Side-chain changes in a minibinder directed at a bacterial DUF3800 protein

An arginine projects from a helix of the target, a bacterial DUF3800 domain-containing protein, placing a positive charge beside a hydrophobic patch and an open strand edge. A 66-residue minibinder was varied against this site, and each mutant was compared with the best design so far, the incumbent. All complexes were modelled, and all binding outcomes were predicted from them rather than measured.

Target sequence: MTKYYFFLDETGDHGLNYVDKNFPLFLLCGCLFNEGRLLELEKRMNDFKIKYFKTTEVILHSRETRKCEGPFQILFDLKLKADFYADLNKILEKAEYKIITSGINKEEYIKKYGRGAKDPYSISLSFIIERLIFYLDTFAKESIVEIKLEERGRKEDEMLAAHFNIIEKKIYCDNNGKYEGWGLKLFP

Starting binder sequence: SPFYIIEAESGALNLLFPYNIKEEGDYIYFYFKDPDGKIVVVMPPSDKKITFKTKKGNEVTIYRID

The two are predicted to dock like this:
């Protein structure tokens, strides 16, 4: 039986009362890792952290990295910055994972269904889970999936618990609602 | 339809996050930012699925959900 981890993260406001015309989308992104491939990625990331920070305790948050804050102050050196991102990009290129993103055009969603329509997050989650099941049924029969969320909201945990009751033996949900994240966000 | 799924294997991470989706003349335009430039993907009105490859050869598929 093959174990997978599916990491979910979102970007964009899922509220429908106001639509940001500069970013009128809601995106929910899932990243599926085979357990063995995830361990390989962890090792490479730990070696990378030791090289640049002399510790594995640094979490690669996109905002802090871009703004050279805290432990990322070393990136004010432009040569080191270039080496840092080159090394990081190589690790991500070698990583083996499947990506499934659900997108909602909020302007079209409101136009078609009104502002009182279902929460975009719950709809996106349903689409992602359906697509994930189809993928696993096709390529990874007899698998277990542990779904991981960034700690962003408690409502998402309730929706996952509901989907777990529908999705039998192939998907395992962490009902504690806690997400032991990687510290590297999947969204830019 | 306001609903889309974007799927890829590793190596296409930046193409999972369109910054806009616009419908023009029944065609649907997906706008992506890539470190190497802007990418625009066009889905015809008759299609519910479109597949393209990144410069590195990674396959990306966009599904429209009705």

Initially, the binder's first strand paired with the target's backbone between Tyr97 and Asn105. The binder's Phe3 and Ile5 lay against target Phe127, while its Glu7 and Tyr63 met the arginine, Arg131. The loop after that strand covered the target's Leu25, Leu27, Cys29 and Ile99.

The first mutant carried Y19T in the binder's second strand, where tyrosine grazed target residues Asn22 to Leu25. The takeaway for Y19T was that predicted binding held steady. Threonine made similarly glancing contacts, suggesting that the ring contributed little, and the starting design remained the incumbent.

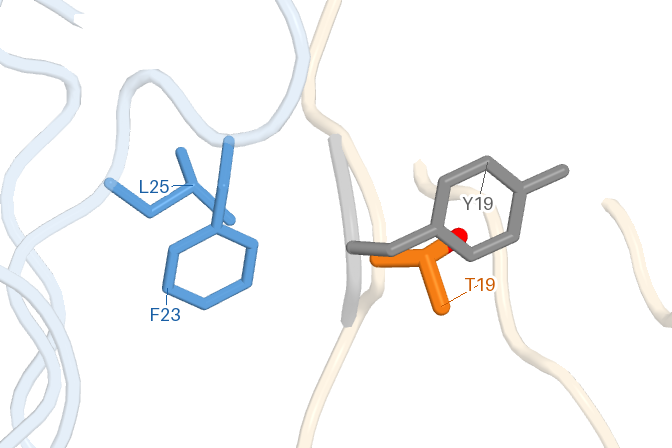
Y19T beside target Phe23 and Leu25, with the old side chain gray, the new one orange and target residues blue. Here and below, any dashes link polar atoms that lie close in one sampled model; the discussion ignores those that don't recur across predictions.

The next mutant combined I6M, L15H and L16I. The binder's Ile6 shared a backbone hydrogen bond with target Thr101; in the loop, Leu15 had no regular partner and Leu16 rested on target Ile99. When these changes were introduced, predicted binding improved, and all three were carried forward. Met6 added packing against Thr101, Ile16 stayed on Ile99, and His15 remained unengaged. Better packing was a possible cause, although no change was isolated.

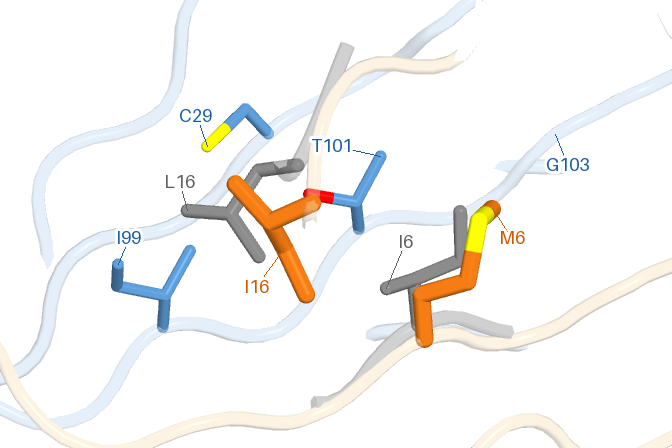
I6M and L16I with target Cys29, Ile99, Thr101 and Gly103.

F3M, M6Q, E9R and Y19W followed. The binder's Phe3 had nestled among target Ile104, Tyr109, Tyr113, Ile123 and Phe127. Its Met6 and Tyr19 touched target Thr101 and Phe23, and its Glu9 formed a salt bridge with target Lys98. With these changes, the modelled hold loosened sharply. The mutant could not be placed reliably, but losing a buried ring and setting arginine beside lysine were both plausible penalties.

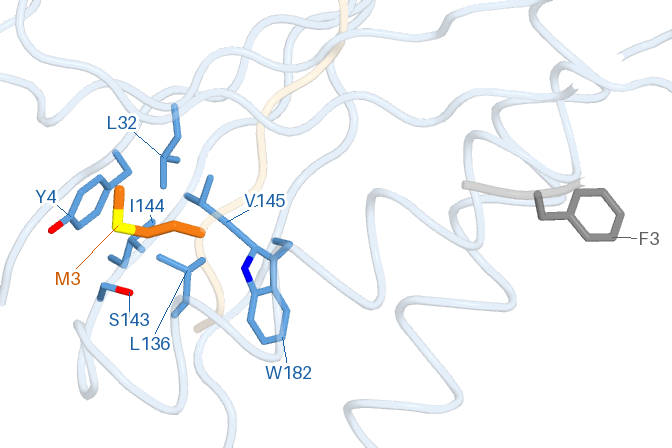
F3M, with the mutant laid onto the earlier design's pose, and target Tyr4, Leu32, Leu136, Ile144 and Trp182.

Another mutant joined I5H, S10V, N20E and Y63W. The binder's Ile5 had touched target Ile100, Ser102 and Phe127, and its Ser10 had hydrogen-bonded to the target backbone at Ala95 and Tyr97. Its Asn20 and Tyr63 met target Pro24 and Arg131, respectively. When this set was tried, binding dropped steeply, according to the model. No dependable arrangement emerged; burying a polar histidine and removing two hydroxyl groups may each have contributed.

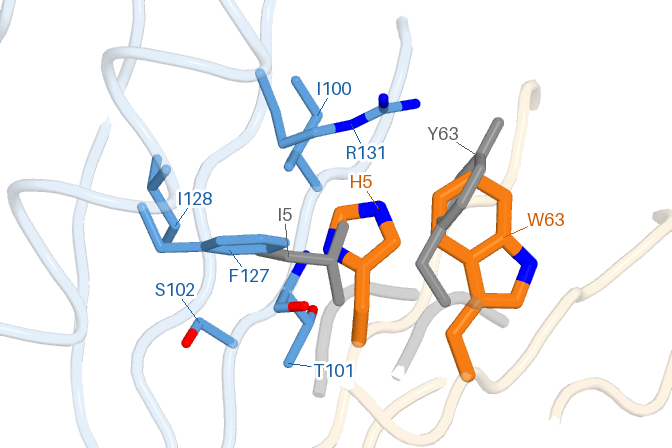
I5H and Y63W with target Ile100, Ser102, Phe127 and Arg131.

M6I alone restored the original residue where methionine lay against target Thr101. The takeaway here was that computed binding stayed about level, so Met6 was retained. Isoleucine kept the backbone hydrogen bond without the extra packing, which suggested that the earlier gain owed more to L15H or L16I.

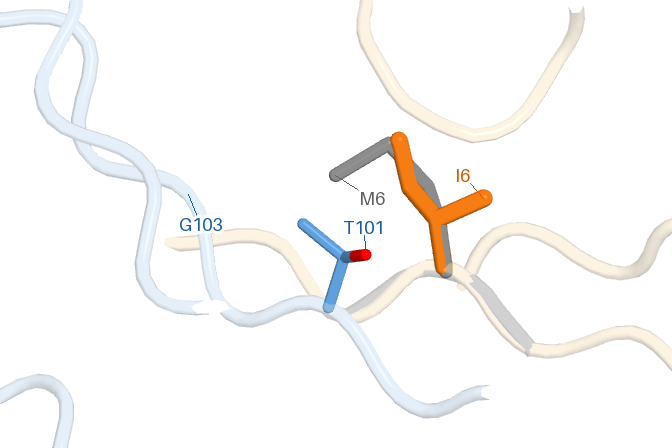
M6I beside target Thr101 and Gly103.

I16H, Y19F and I65L altered binder residues that touched target Ile99, Phe23 and Phe127, respectively. Once they were introduced, predicted binding weakened. Phe19 and, in the sixth strand, Leu65 kept their partners, but His16 left Ile99, and the binder's Ile5, Met6 and Pro18 lost some packing. A polar ring probably suited the hydrocarbon surface of Ile99 poorly, though the other changes could have shared the cost.

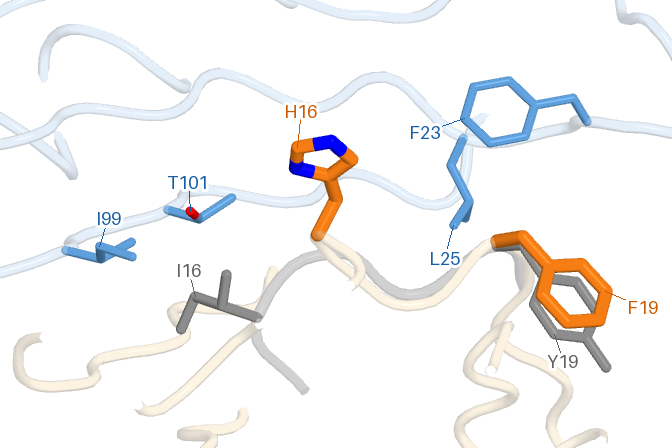
Y19F and I16H with target Phe23, Leu25, Ile99 and Thr101.

E7Y, A8W and Y63W came next. The binder's Glu7 had formed salt bridges with target Lys98 and Arg131, its Ala8 had paired with the backbone of target Ile99, and its Tyr63 had hydrogen-bonded to Arg131. With these changes, the predicted grip slackened greatly, and the binder's position became uncertain. Tyrosine could not replace the negative charge, and the tryptophans may have crowded the interface.

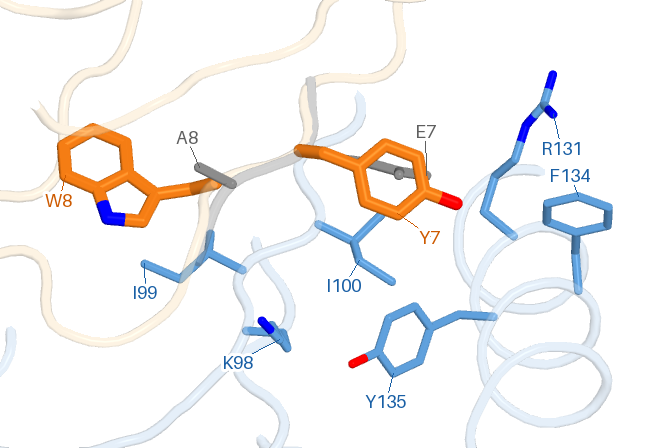
E7Y and A8W with target Lys98, Ile99, Ile100 and Arg131.

F3Y, M6T and Y19S changed the binder's ring in the pocket beside target Phe127, along with its contacts to target Thr101 and Phe23. On trying them, the model showed a large fall in binding. Tyr3 touched the same pocket residues, Thr6 kept only the backbone bond, and Ser19 merely brushed the surface, while some packing disappeared elsewhere. Burying the tyrosine hydroxyl was a likely cost, since positions 6 and 19 had each tolerated a different single change.

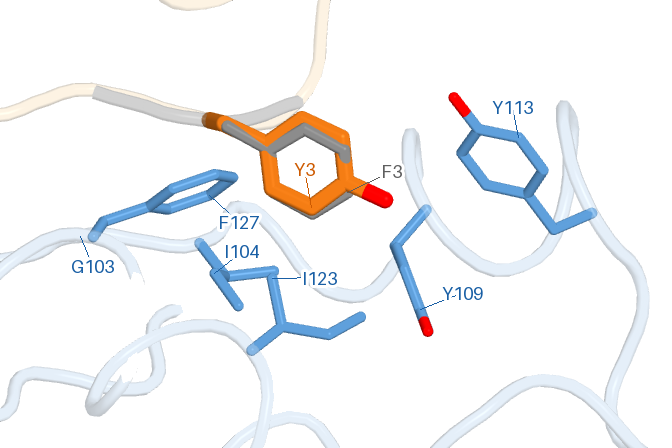
F3Y among target Ile104, Tyr109, Tyr113, Ile123 and Phe127.

F3I, I16W, P18Y and Y63Q were then combined. Besides the pocket-filling Phe3, they replaced the binder's Ile16 on target Ile99, Pro18 on target Leu25 and Leu27, and Tyr63 on target Arg131. The takeaway was a severe deterioration in predicted binding. Ile3 no longer reached target Tyr113 or Ile123, and the other new residues found no lasting partners. The pocket was probably underfilled and the loop's new rings too bulky.

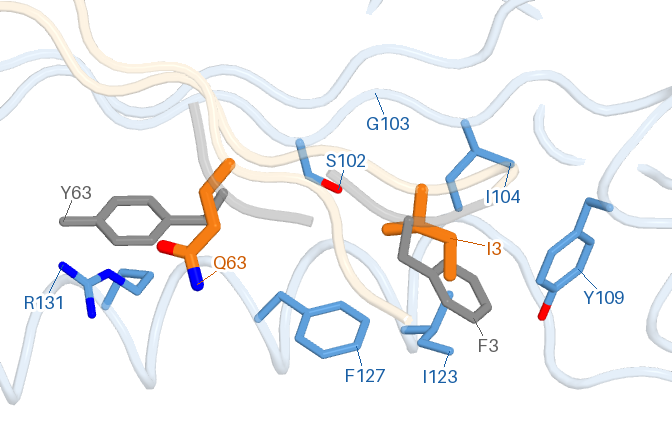
F3I and Y63Q with target Ile104, Tyr109, Ile123, Phe127 and Arg131.

M6I, I16F and Y19I affected binder side chains resting on target Thr101, Ile99 and Phe23. If made together, they were expected to weaken binding. Ile6 preserved the strand pairing, Phe16 lost Ile99, and Ile19 only skimmed Phe23 and Leu25 of the target. Because M6I alone had been neutral and position 19 had accepted threonine, the ring at position 16 was the likeliest cause.

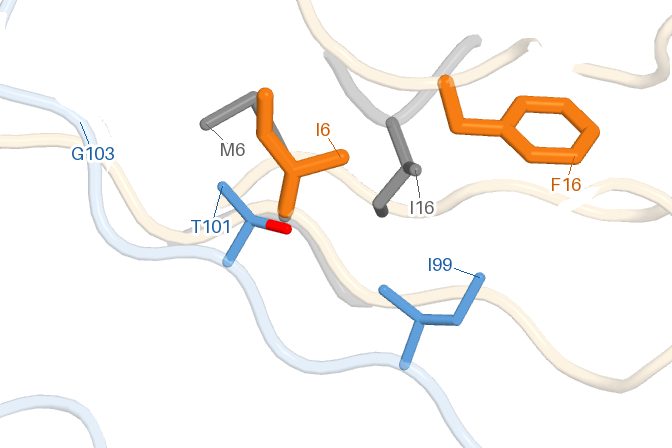
M6I and I16F with target Ile99, Thr101 and Gly103.

A further mutant carried F3W, Y4L, E7M and F17M. The binder's Phe3 had occupied the pocket, its Tyr4 had paired with the backbone of target Gly103, its Glu7 had bridged target Lys98 and Arg131, and its Phe17 had covered target Leu27 and Cys29. With this set, the computed hold became far looser. No trustworthy complex was obtained, so an overfilled pocket and lost salt bridges remained conjectures.

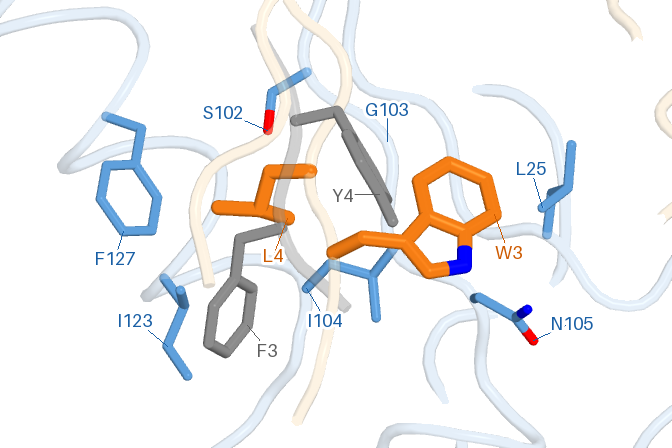
F3W and Y4L with target Gly103, Ile104, Ile123 and Phe127.

V42T lay in the binder's fourth strand, where valine made no persistent contact with the target. When it was tried, modelled binding rose, and the mutant became the incumbent. Thr42 also stayed clear of the target, although the binder's Pro2 gained packing against target Asn105. The contacts did not readily explain the improvement.

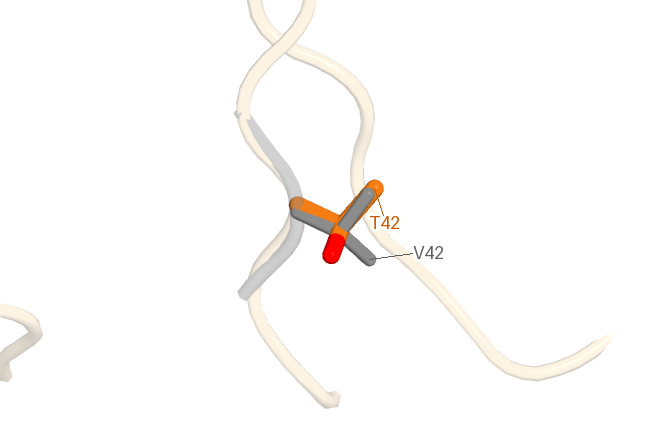
V42T, with no target residue near enough to be drawn.

N20Y replaced a second-strand asparagine that leaned on target Pro24. The takeaway for N20Y was that predicted binding deteriorated. Tyrosine still touched Pro24, and the binder's Ser10 gained a hydrogen bond, but its Ile5, Ile16 and Pro18 lost packing against target Ile100, Ile99 and Leu27. The larger side chain may have shifted the binder on the sheet.

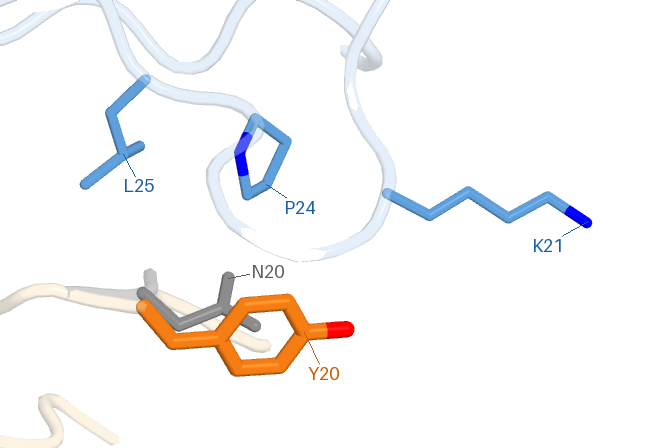
N20Y beside target Lys21, Pro24 and Leu25.

F17L, Y19T and Y27N were made together. The binder's Phe17 had touched target Leu27 and Cys29, its Tyr19 had touched target Phe23, and its third-strand Tyr27 had no stable target partner. When they were introduced, computed binding weakened. Leu17 retained only Leu27, Thr19 made slight contact, and Asn27 remained outside the interface. Thinner packing or a disturbed binder sheet might have been responsible.

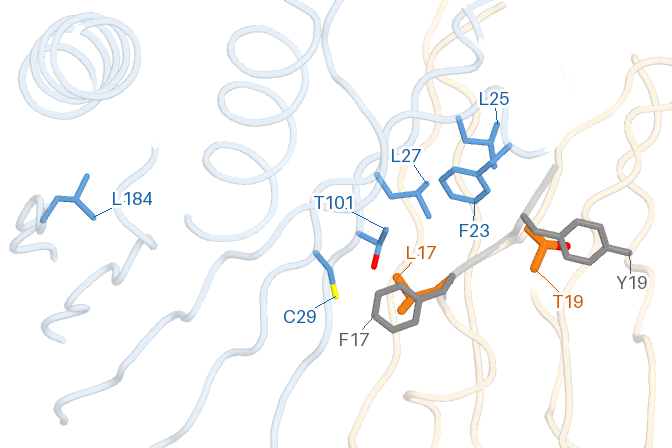
F17L and Y19T with target Phe23, Leu25, Leu27 and Cys29.

M6I, I16A, F17L and E24K formed another combination. The binder's Met6 had lain on target Thr101, its Ile16 on Ile99 and Thr101, and its Phe17 on Leu27 and Cys29, whereas its second-strand Glu24 lacked a regular partner. With these changes, the predicted hold tightened, and all four were kept. Ala16 touched Ile99 and gained a backbone hydrogen bond to Thr101, Leu17 reached both Leu27 and Cys29, and the binder's Ala8 settled against Ile99. Ile6 kept its backbone bond, and Lys24 stayed unengaged. Alanine may have let the loop approach more closely, although its effect was not isolated.

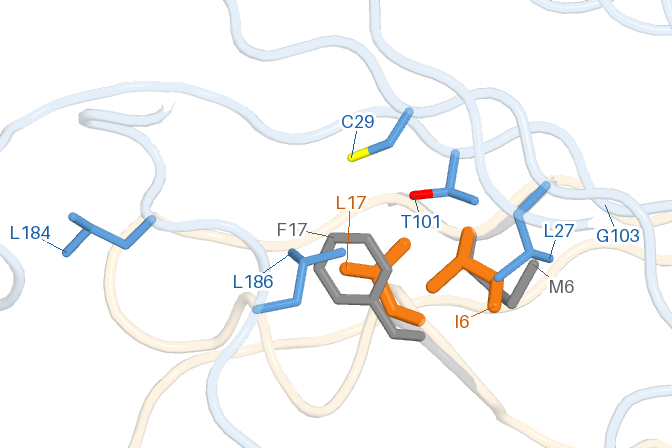
F17L and M6I with target Leu27, Cys29, Thr101 and Gly103.

This mutant was the best design overall and was predicted to bind far better than the start, from which it differed by L15H, L16A, F17L, E24K and V42T.

Final binder sequence: SPFYIIEAESGALNHALPYNIKEKGDYIYFYFKDPDGKIVVTMPPSDKKITFKTKKGNEVTIYRID

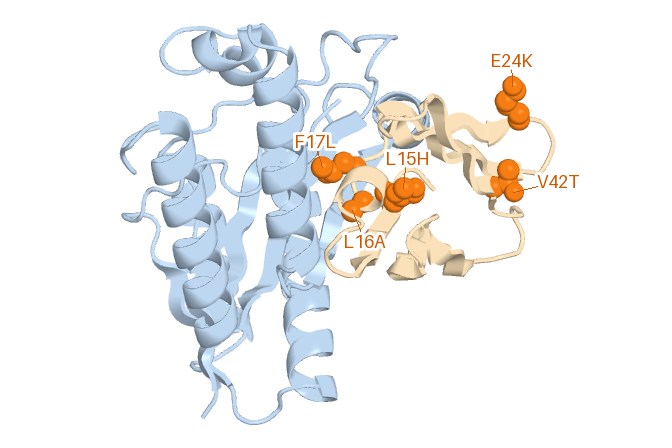
The final complex, with the target pale blue, the binder pale orange and side chains that differ from the start as orange spheres.

Taken together, the predictions favored a binder strand paired along the target's edge, with phenylalanine at position 3 in the hydrophobic pocket and isoleucine at position 5 against target Phe127. They also favored keeping the binder's Glu7 between target Lys98 and Arg131, its Tyr63 on that arginine, and its Ser10 on the target backbone. These preferences were inferred from combined changes. The binder's loop fared best with a small aliphatic residue at position 16, a hydrophobic one at 17 and proline at 18. Position 6 accepted isoleucine or methionine, position 19 tolerated threonine on its own, and threonine was preferred at 42 for reasons that remained unclear. The predictions argued against tyrosine at position 20 and against combinations that replaced Phe3, removed the charge at 7, or put rings at 8 or 16.